A phenylalanine sits at the centre of this site on the regulatory protein SoxS, with proline and methionine side chains beside it and charged residues around the rim. Our starting design against it is a helical minibinder of 80 residues.

Target sequence: MARIAERLLGGCALALGFAAVGPAPAAAAELSMLMVEQPGCHYCARFDDEIAPKWPKTDEGRAAPLQRMRLGAEPPAGVTLDAPPPLTPTFVVLVDGTEHGRLVGYPGEDFFWPMIAQLIERAGTDLTTDQTEATP

Starting binder: QEAELSDRERRFYRRMLRAFDRMADRNVRRRLGPAALADPEVRALIRRFRRALEDSFTLGRSLNAQAFEVAFERAIQALA

Computed backbone of the complex, before any changes:
Amino acid sequence: MARIAERLLGGCALALGFAAVGPAPAAAAELSMLMVEQPGCHYCARFDDEIAPKWPKTDEGRAAPLQRMRLGAEPPAGVTLDAPPPLTPTFVVLVDGTEHGRLVGYPGEDFFWPMIAQLIERAGTDLTTDQTEATP
Amino acid sequence: QEAELSDRERRFYRRMLRAFDRMADRNVRRRLGPAALADPEVRALIRRFRRALEDSFTLGRSLNAQAFEVAFERAIQALA
């Protein structure tokens, strides 16, 4: 019946006018932290001992769940890196699989937290309002 | 020439200095014992490294945090 199509003209076309309205919010943008590792890597073992058990319990770890790959392997599906990792460990902050920053090497547990947190914050800012940052 | 620091950069540097203070405290306790935290020679060494870290931020230089930690550990070990 043309009635439905035509009556829905005003409602339907316009109600749909904002399918983009509900944004895949920044909350739906998936952050992760990719650790590039290899067997026998001393600093990888230190990270696994000092950080990894705590990671899922922290704000950083909940925002950017840990993923892993072997040095020289292909990245996980959907991951795009800016360049091959130069050594292990290398930590890459990913936004929907795309690299938005990296930390090359493990600087010890005390320096790791502020350095990785800054990368995550910058990636989050890039997702929301980086070009028109609302606050300084 | 120093560049003006943003609020985000100042916050990050402050967090890094606090991280250094924790790292220094942990290393001194582990390698020399807790009493060494009062030792003037140890305190002077900590101040030297802290100033070097502050200077790197002021000059806008890249920090190799791993190398910095290793250098501090070696310096503390030399006092043992």

Every structure here is computed, and every statement about binding is inferred from those models, with nothing measured.

That phenylalanine is the target's Phe111. The binder surrounds it with Met16, Ala19, Phe20 and Met23 from helix 1, Leu53 from helix 3, and Ala65 and Phe68 from helix 4. Each mutant is made from the best binder so far, which we call the parent sequence.

The mutant combining phenylalanine 12 to glutamine, glutamate 54 to leucine and valine 70 to asparagine behaves in prediction as a severely compromised binder. No reliable pose emerges. Binder Phe12 normally rests on the target's Pro114, Met115 and Gln118, while the other two positions contribute little contact, so the lost ring is the likeliest cause.

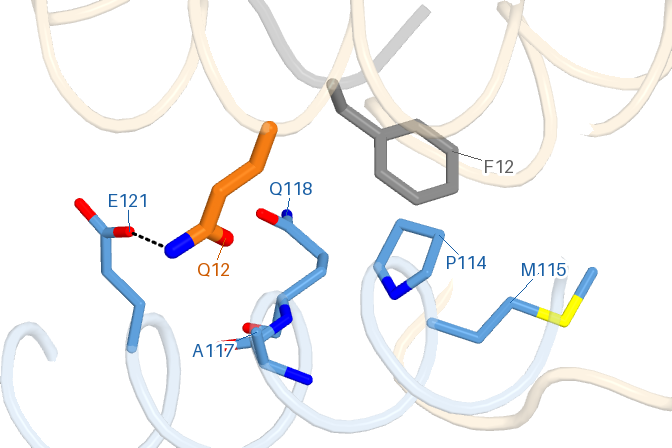
Phenylalanine 12 to glutamine beside target Pro114, Met115 and Gln118, with the old side chain gray, the new one orange and target residues blue. Only one of the repeated predictions is pictured each time, with dashes for its possible hydrogen bonds; the text goes by what most predictions agree on, which may be fewer bonds.

It would seem that phenylalanine 12 to glutamine, alanine 65 to aspartate and valine 70 to serine leave predicted affinity far lower. Besides removing the ring, this mutant puts a charge where Ala65 meets the target's nonpolar Pro107, Phe111 and Met115. Either change could explain its uncertain placement.

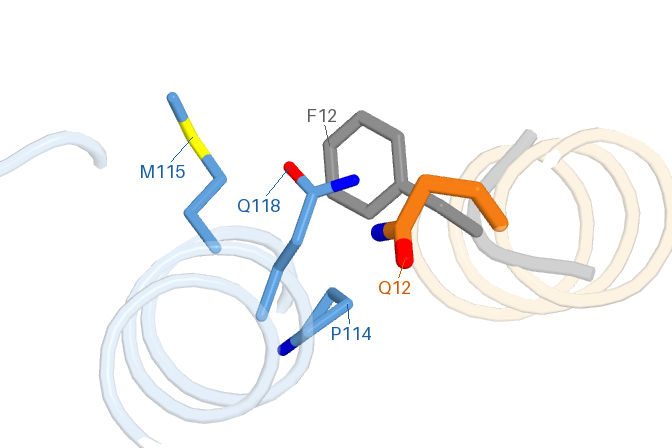
Phenylalanine 12 to glutamine, overlaid on the parent pose near target Pro114, Met115 and Gln118.

Once we change phenylalanine 20 to valine, methionine 23 to leucine and glutamine 66 to methionine, the modelled interaction is badly undermined. Two side chains around target Phe111 change shape, and methionine cannot replace the hydrogen bond from Gln66 to the backbone of target Tyr106. Without a dependable pose, we cannot apportion the damage.

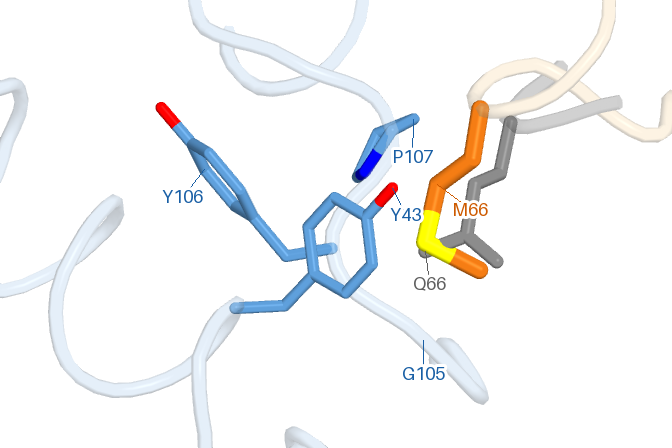
Glutamine 66 to methionine near target Tyr43, Gly105, Tyr106 and Pro107.

Engineered into the parent sequence, arginine 11 to glutamine, methionine 16 to glutamine and arginine 26 to leucine greatly loosen predicted binding. In the parent, Met16 lies against target Phe111, Pro114 and Met115, Arg26 forms salt bridges with target Glu109 and Asp110, and Arg11 only grazes target Glu121. Packing and charge pairing probably both suffer, and no clear pose remains.

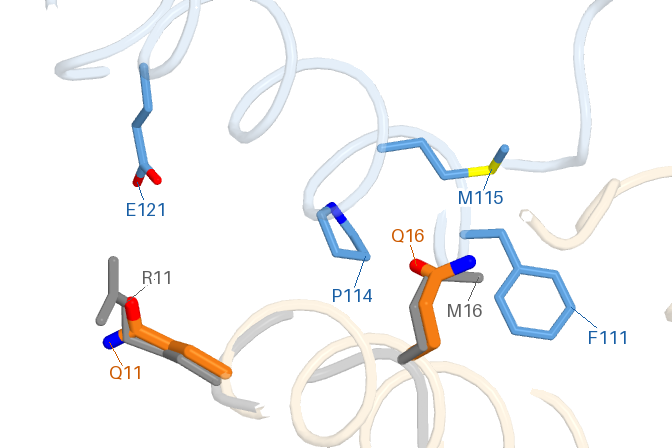
Methionine 16 to glutamine and arginine 11 to glutamine, overlaid on the parent pose near target Phe111, Pro114, Met115 and Glu121.

It is alanine 65 to glycine that we evaluate next, and the result is predicted to be a much looser binder. Glycine only brushes target Pro107, Phe111 and Met115. Over in helix 1, Met23 loses target Phe111 and Arg26 loses target Glu109, suggesting that in this parent sequence the alanine methyl helps seat the wider interface.

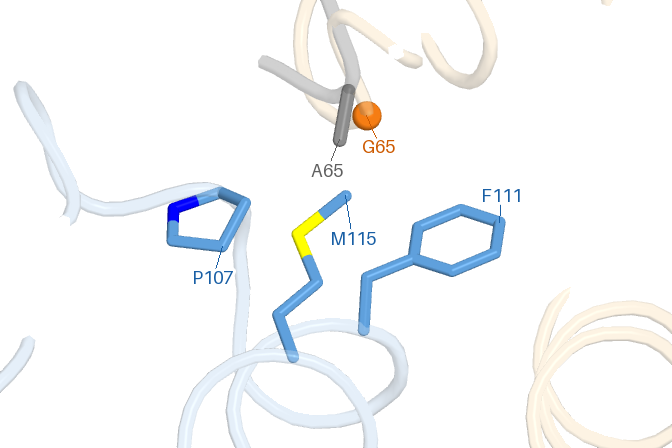
Alanine 65 to glycine beside target Pro107, Phe111 and Met115.

The mutant carrying phenylalanine 12 to histidine, methionine 16 to leucine and phenylalanine 20 to valine is modelled as a compromised binder. Leu16 and Val20 keep their predecessors' partners, but the pose shifts and His12 lies on target Ala117 instead of the old patch. Binder Glu9 and Phe57 pick up target Gln118, while Arg8, Met23 and Arg26 give up contacts.

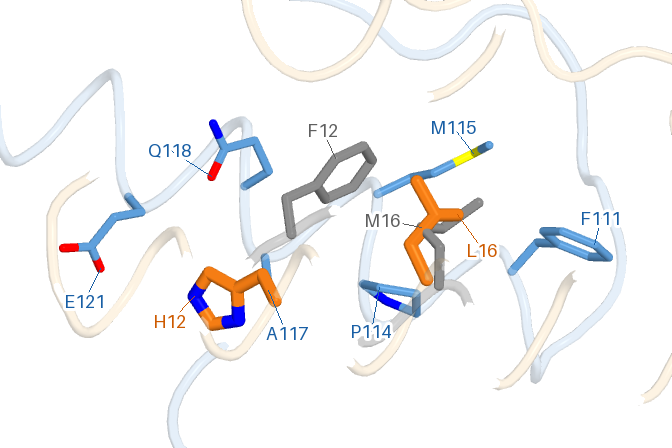
Methionine 16 to leucine and phenylalanine 12 to histidine near target Phe111, Pro114, Met115 and Ala117.

Phenylalanine 12 to proline, arginine 26 to phenylalanine and leucine 53 to aspartate would seem to leave computed affinity far lower. The binder has no convincing placement, and each substitution is suspect. Proline can disrupt helix 1, phenylalanine cannot form the Arg26 salt bridges, and aspartate brings a charge to where Leu53 meets target Phe111.

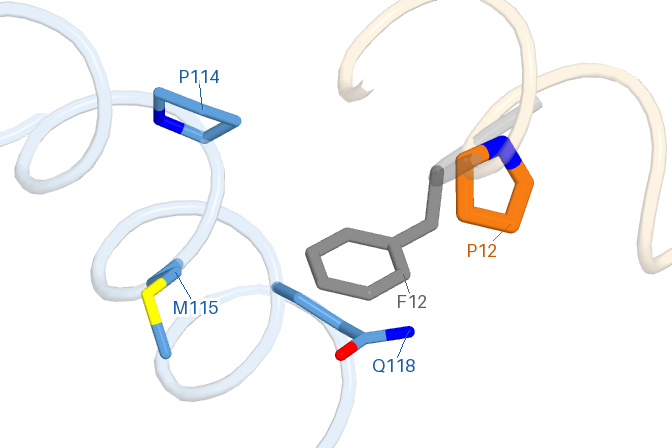
Phenylalanine 12 to proline, overlaid on the parent pose near target Pro114, Met115 and Gln118.

Once the glutamate 69 to phenylalanine substitution is made, the predicted interaction is severely undermined. Glu69, in helix 4, pairs with target Arg46. The pose becomes unreliable, perhaps because that salt bridge goes unreplaced, or because a rigid ring fits poorly here.

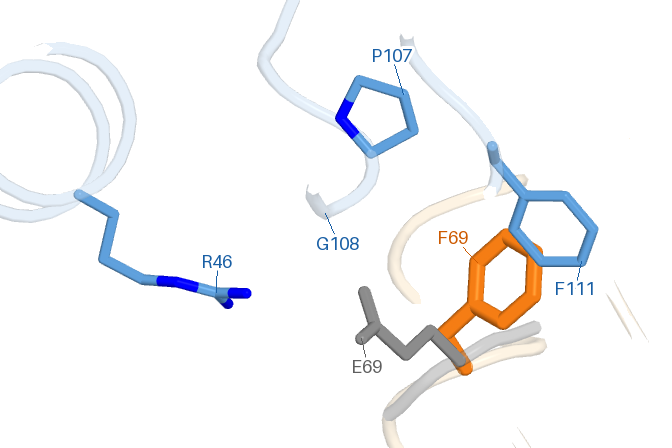
Glutamate 69 to phenylalanine, overlaid on the parent pose near target Arg46, Pro107 and Phe111.

Introduced into the parent sequence, alanine 65 to lysine sharply loosens modelled binding. Alanine fits closely against target Pro107, Phe111 and Met115, where a long, charged side chain presumably finds neither room nor water. The mutant has no trustworthy pose.

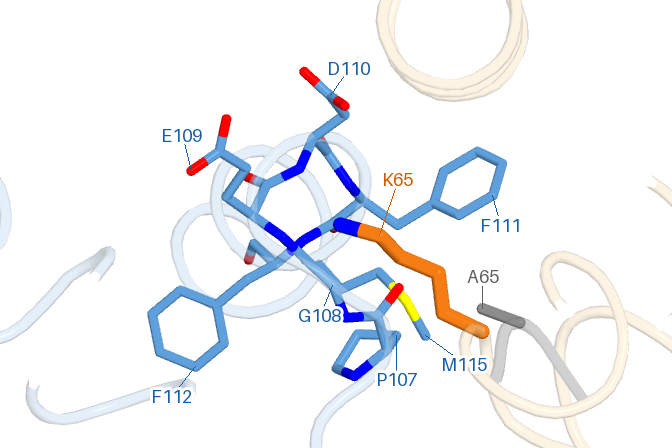
Alanine 65 to lysine, overlaid on the parent pose near target Pro107, Phe111 and Met115.

Now it is methionine 16 to glutamine alone that is evaluated, and the expected binding is far looser. The two side chains are similar in length, so the loss of a defined pose points to polarity. An amide buried against target Phe111, Pro114 and Met115 would give up water with little hydrogen bonding in return.

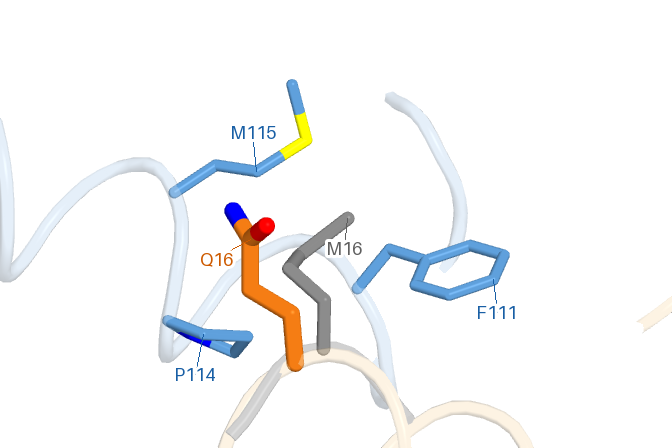
Methionine 16 to glutamine, overlaid on the parent pose near target Phe111, Pro114 and Met115.

The methionine 23 to arginine mutant behaves as a heavily compromised binder in the model. Met23 leans on target Asp110 and Phe111. Arginine could in principle pair with the aspartate, but no credible pose results, which suggests that nonpolar cover for the ring matters more.

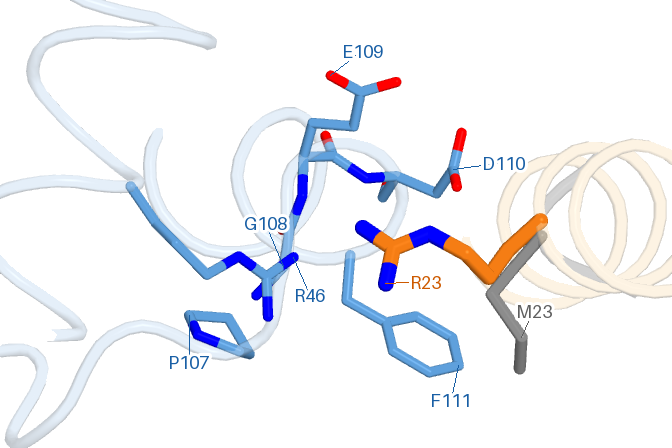
Methionine 23 to arginine, overlaid on the parent pose near target Glu109, Asp110 and Phe111.

It would seem that alanine 19 to methionine leaves predicted affinity much lower. Ala19 sits directly against target Asp110 and Phe111, and the mutant cannot be placed with confidence. Extra bulk, even nonpolar bulk, probably holds helix 1 away from the surface.

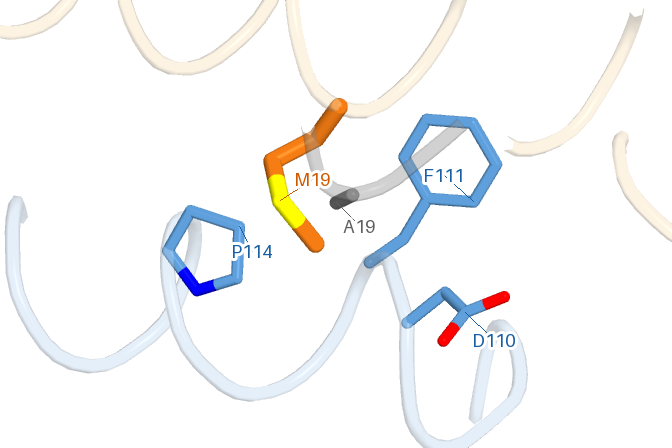
Alanine 19 to methionine beside target Asp110, Phe111 and Pro114.

Once we change phenylalanine 12 to leucine, the computed interaction is greatly undermined. The pose is again uncertain, so hydrophobicity alone appears insufficient. A broad, flat ring may span target Pro114, Met115 and Gln118 in a way that a branched side chain cannot.

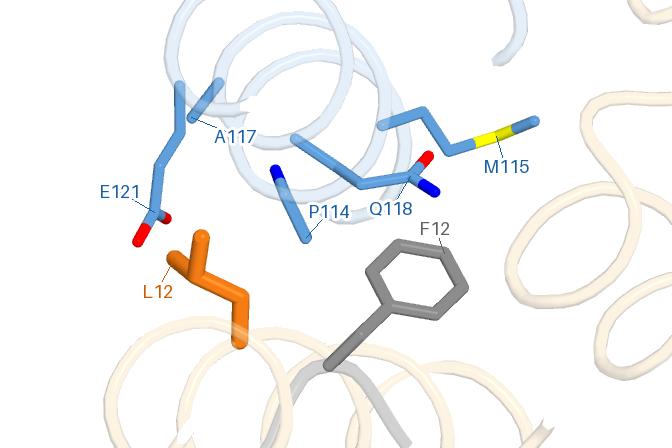
Phenylalanine 12 to leucine beside target Pro114, Met115 and Gln118.

Engineered into the parent sequence, arginine 30 to glutamate tightens predicted binding. Neither residue makes a lasting contact with the target, so the contacts do not explain the gain. Glutamate might ease repulsion within the arginine-rich helix 1. This mutant becomes the parent sequence.

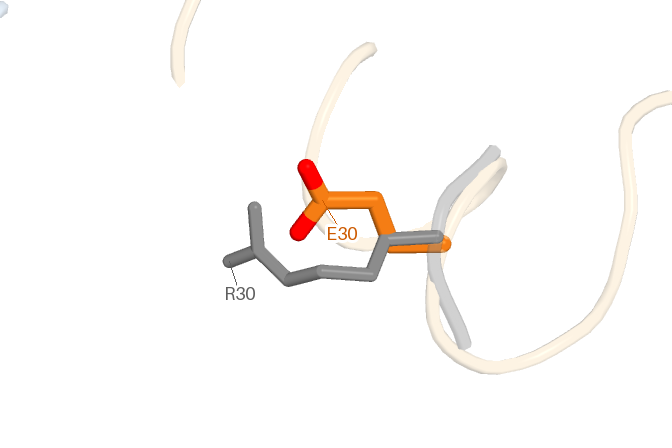
Arginine 30 to glutamate, with no target residue near enough to draw.

It is glutamine 66 to asparagine, phenylalanine 68 to proline and glutamate 69 to phenylalanine that we now evaluate, and the binder is predicted to be far looser. The pose shifts: position 66 leaves target Tyr43 and Tyr106 for Leu87 and Val104, position 68 loses target Phe111, and Phe69 settles on target Pro107, Phe111 and Met115. New salt bridges form elsewhere, but binder Arg11, Arg15 and Ala19 lose contacts. Proline may be distorting helix 4.

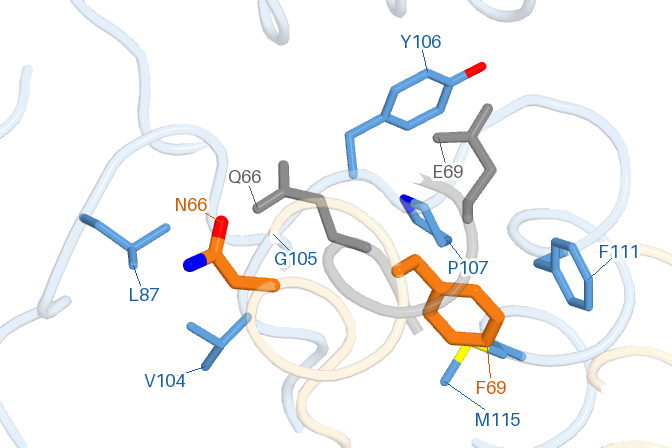
Glutamine 66 to asparagine and glutamate 69 to phenylalanine near target Leu87, Val104, Pro107 and Phe111.

The mutant with glutamate 9 to tyrosine, arginine 26 to glutamate and glutamate 73 to isoleucine behaves in prediction as a badly compromised binder. In the parent, Glu9 has no stable partner and Glu73 merely skims target Arg46. The charge reversal at position 26, facing target Glu109 and Asp110, is therefore the most plausible reason that no firm pose appears.

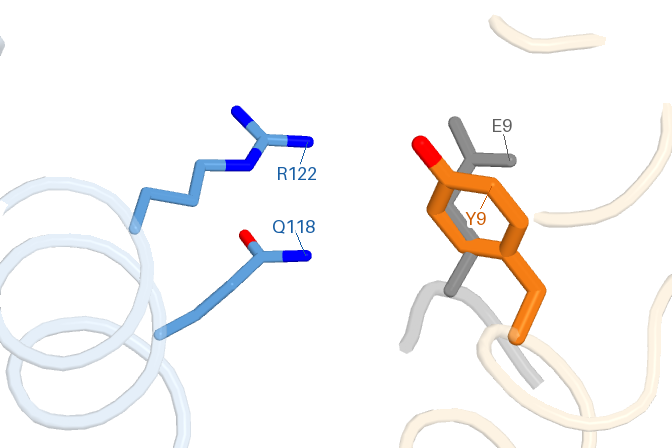
Glutamate 9 to tyrosine, overlaid on the parent pose near target Gln118 and Arg122.

It would seem that arginine 8 to glutamate, alanine 65 to glycine and glutamate 69 to leucine leave predicted affinity higher. In helix 1, Arg8 hydrogen bonds to target Thr125 but lies close to the like charge of target Arg122. Glu8 instead forms a salt bridge with that arginine and a hydrogen bond to target Gln118, although target Glu121 is nearby.

In helix 4, Leu69 rests on target Pro107 and Gly108, while Glu73 takes over the salt bridge to target Arg46. Binder Gln66 and Val70 gain contacts with target Gly105 and Tyr43, respectively. This repacking may explain why Gly65, so costly alone, is tolerated here. All three substitutions enter the parent sequence, and none can be credited separately.

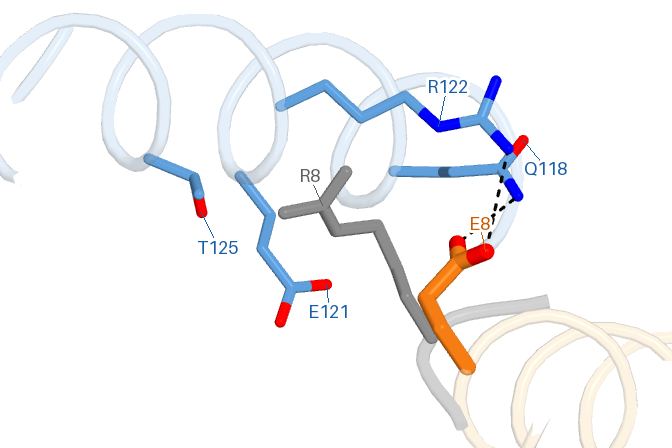
Arginine 8 to glutamate among target Gln118, Glu121, Arg122 and Thr125.

Once we change tyrosine 13 to alanine, threonine 58 to alanine and asparagine 64 to aspartate, the modelled interaction is strengthened. Positions 13 and 58, in helices 1 and 3, have no persistent target contact before or after, and loop position 64 only loses a faint touch on target Val104. The contacts offer no explanation, and all three substitutions are carried forward.

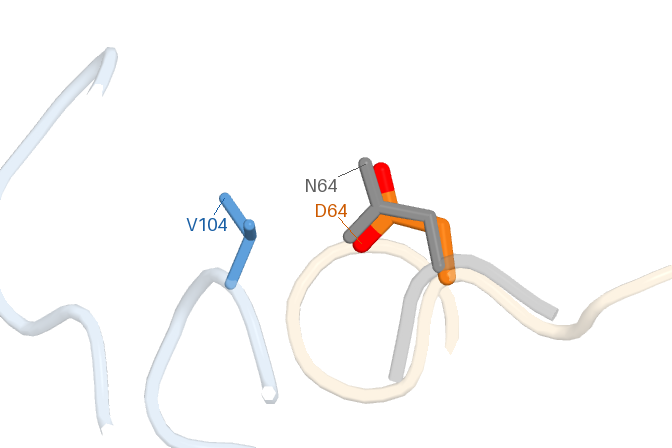
Asparagine 64 to aspartate near target Val104.

Built into the parent sequence, glutamate 8 to glutamine, arginine 15 to tyrosine and arginine 22 to isoleucine greatly loosen predicted binding. Helix 1 loses the salt bridges from Glu8 to target Arg122 and from Arg22 to target Asp110, and Tyr15 scarcely reaches target Pro114, on which Arg15 rests. The pose shifts, and Glu73 parts from target Arg46. Lost charge pairing is a reasonable explanation.

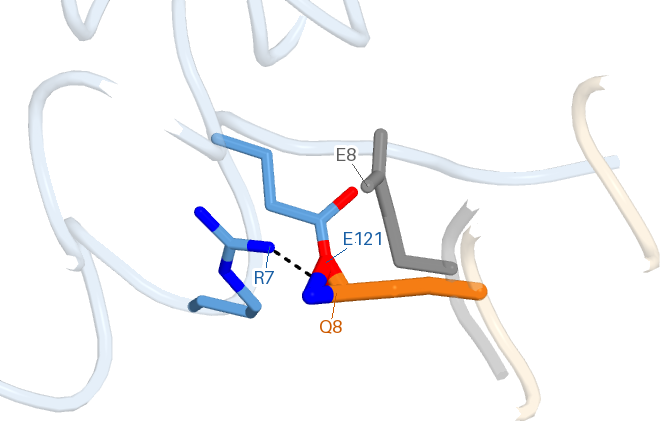
Glutamate 8 to glutamine near target Arg7 and Glu121, with the parent binder overlaid on the mutant's pose.

The best design overall thus combines arginine 8 to glutamate, tyrosine 13 to alanine, arginine 30 to glutamate, threonine 58 to alanine, asparagine 64 to aspartate, alanine 65 to glycine and glutamate 69 to leucine. It is predicted to bind far better than the starting design, with a confidently modelled interface.

Final binder: QEAELSDEERRFARRMLRAFDRMADRNVRERLGPAALADPEVRALIRRFRRALEDSFALGRSLDGQAFLVAFERAIQALA

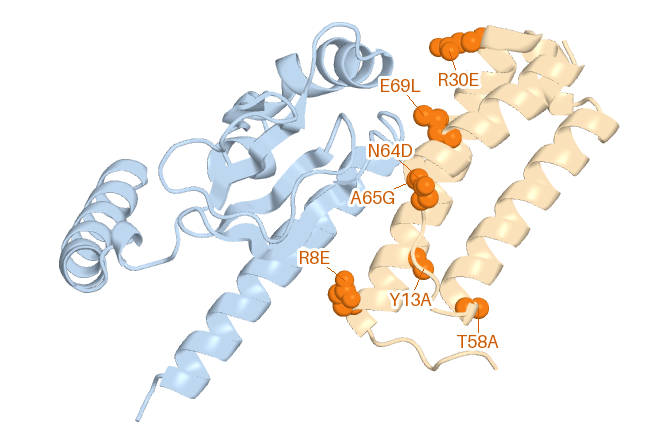
The whole final complex, with the target pale blue, the binder pale orange and side chains that differ from the start as orange spheres.

The predictions favor a closely fitted nonpolar core over the target's Phe111, Pro114 and Met115. On the binder, that means phenylalanine at 12, nonpolar side chains at 16, 20, 23, 53 and 68, and small residues at 19 and 65. Glycine at 65 is favored only in the company of Leu69 and Glu8, with Glu30 already present. Beside this core, Gln66 supplies a hydrogen bond to the backbone of target Tyr106.

Around the rim, the favored design matches charges: binder Arg22 and Arg26 face the target's acidic Glu109 and Asp110, Arg11 faces target Glu121, and Glu8 and Glu73 face target Arg122 and Arg46, respectively. These pairings are less certain individually, since none is tested alone. The predictions argue against polar or charged groups in the core, bulk at 19 or 65, proline in the contacting helices, and removing a salt bridge without a replacement.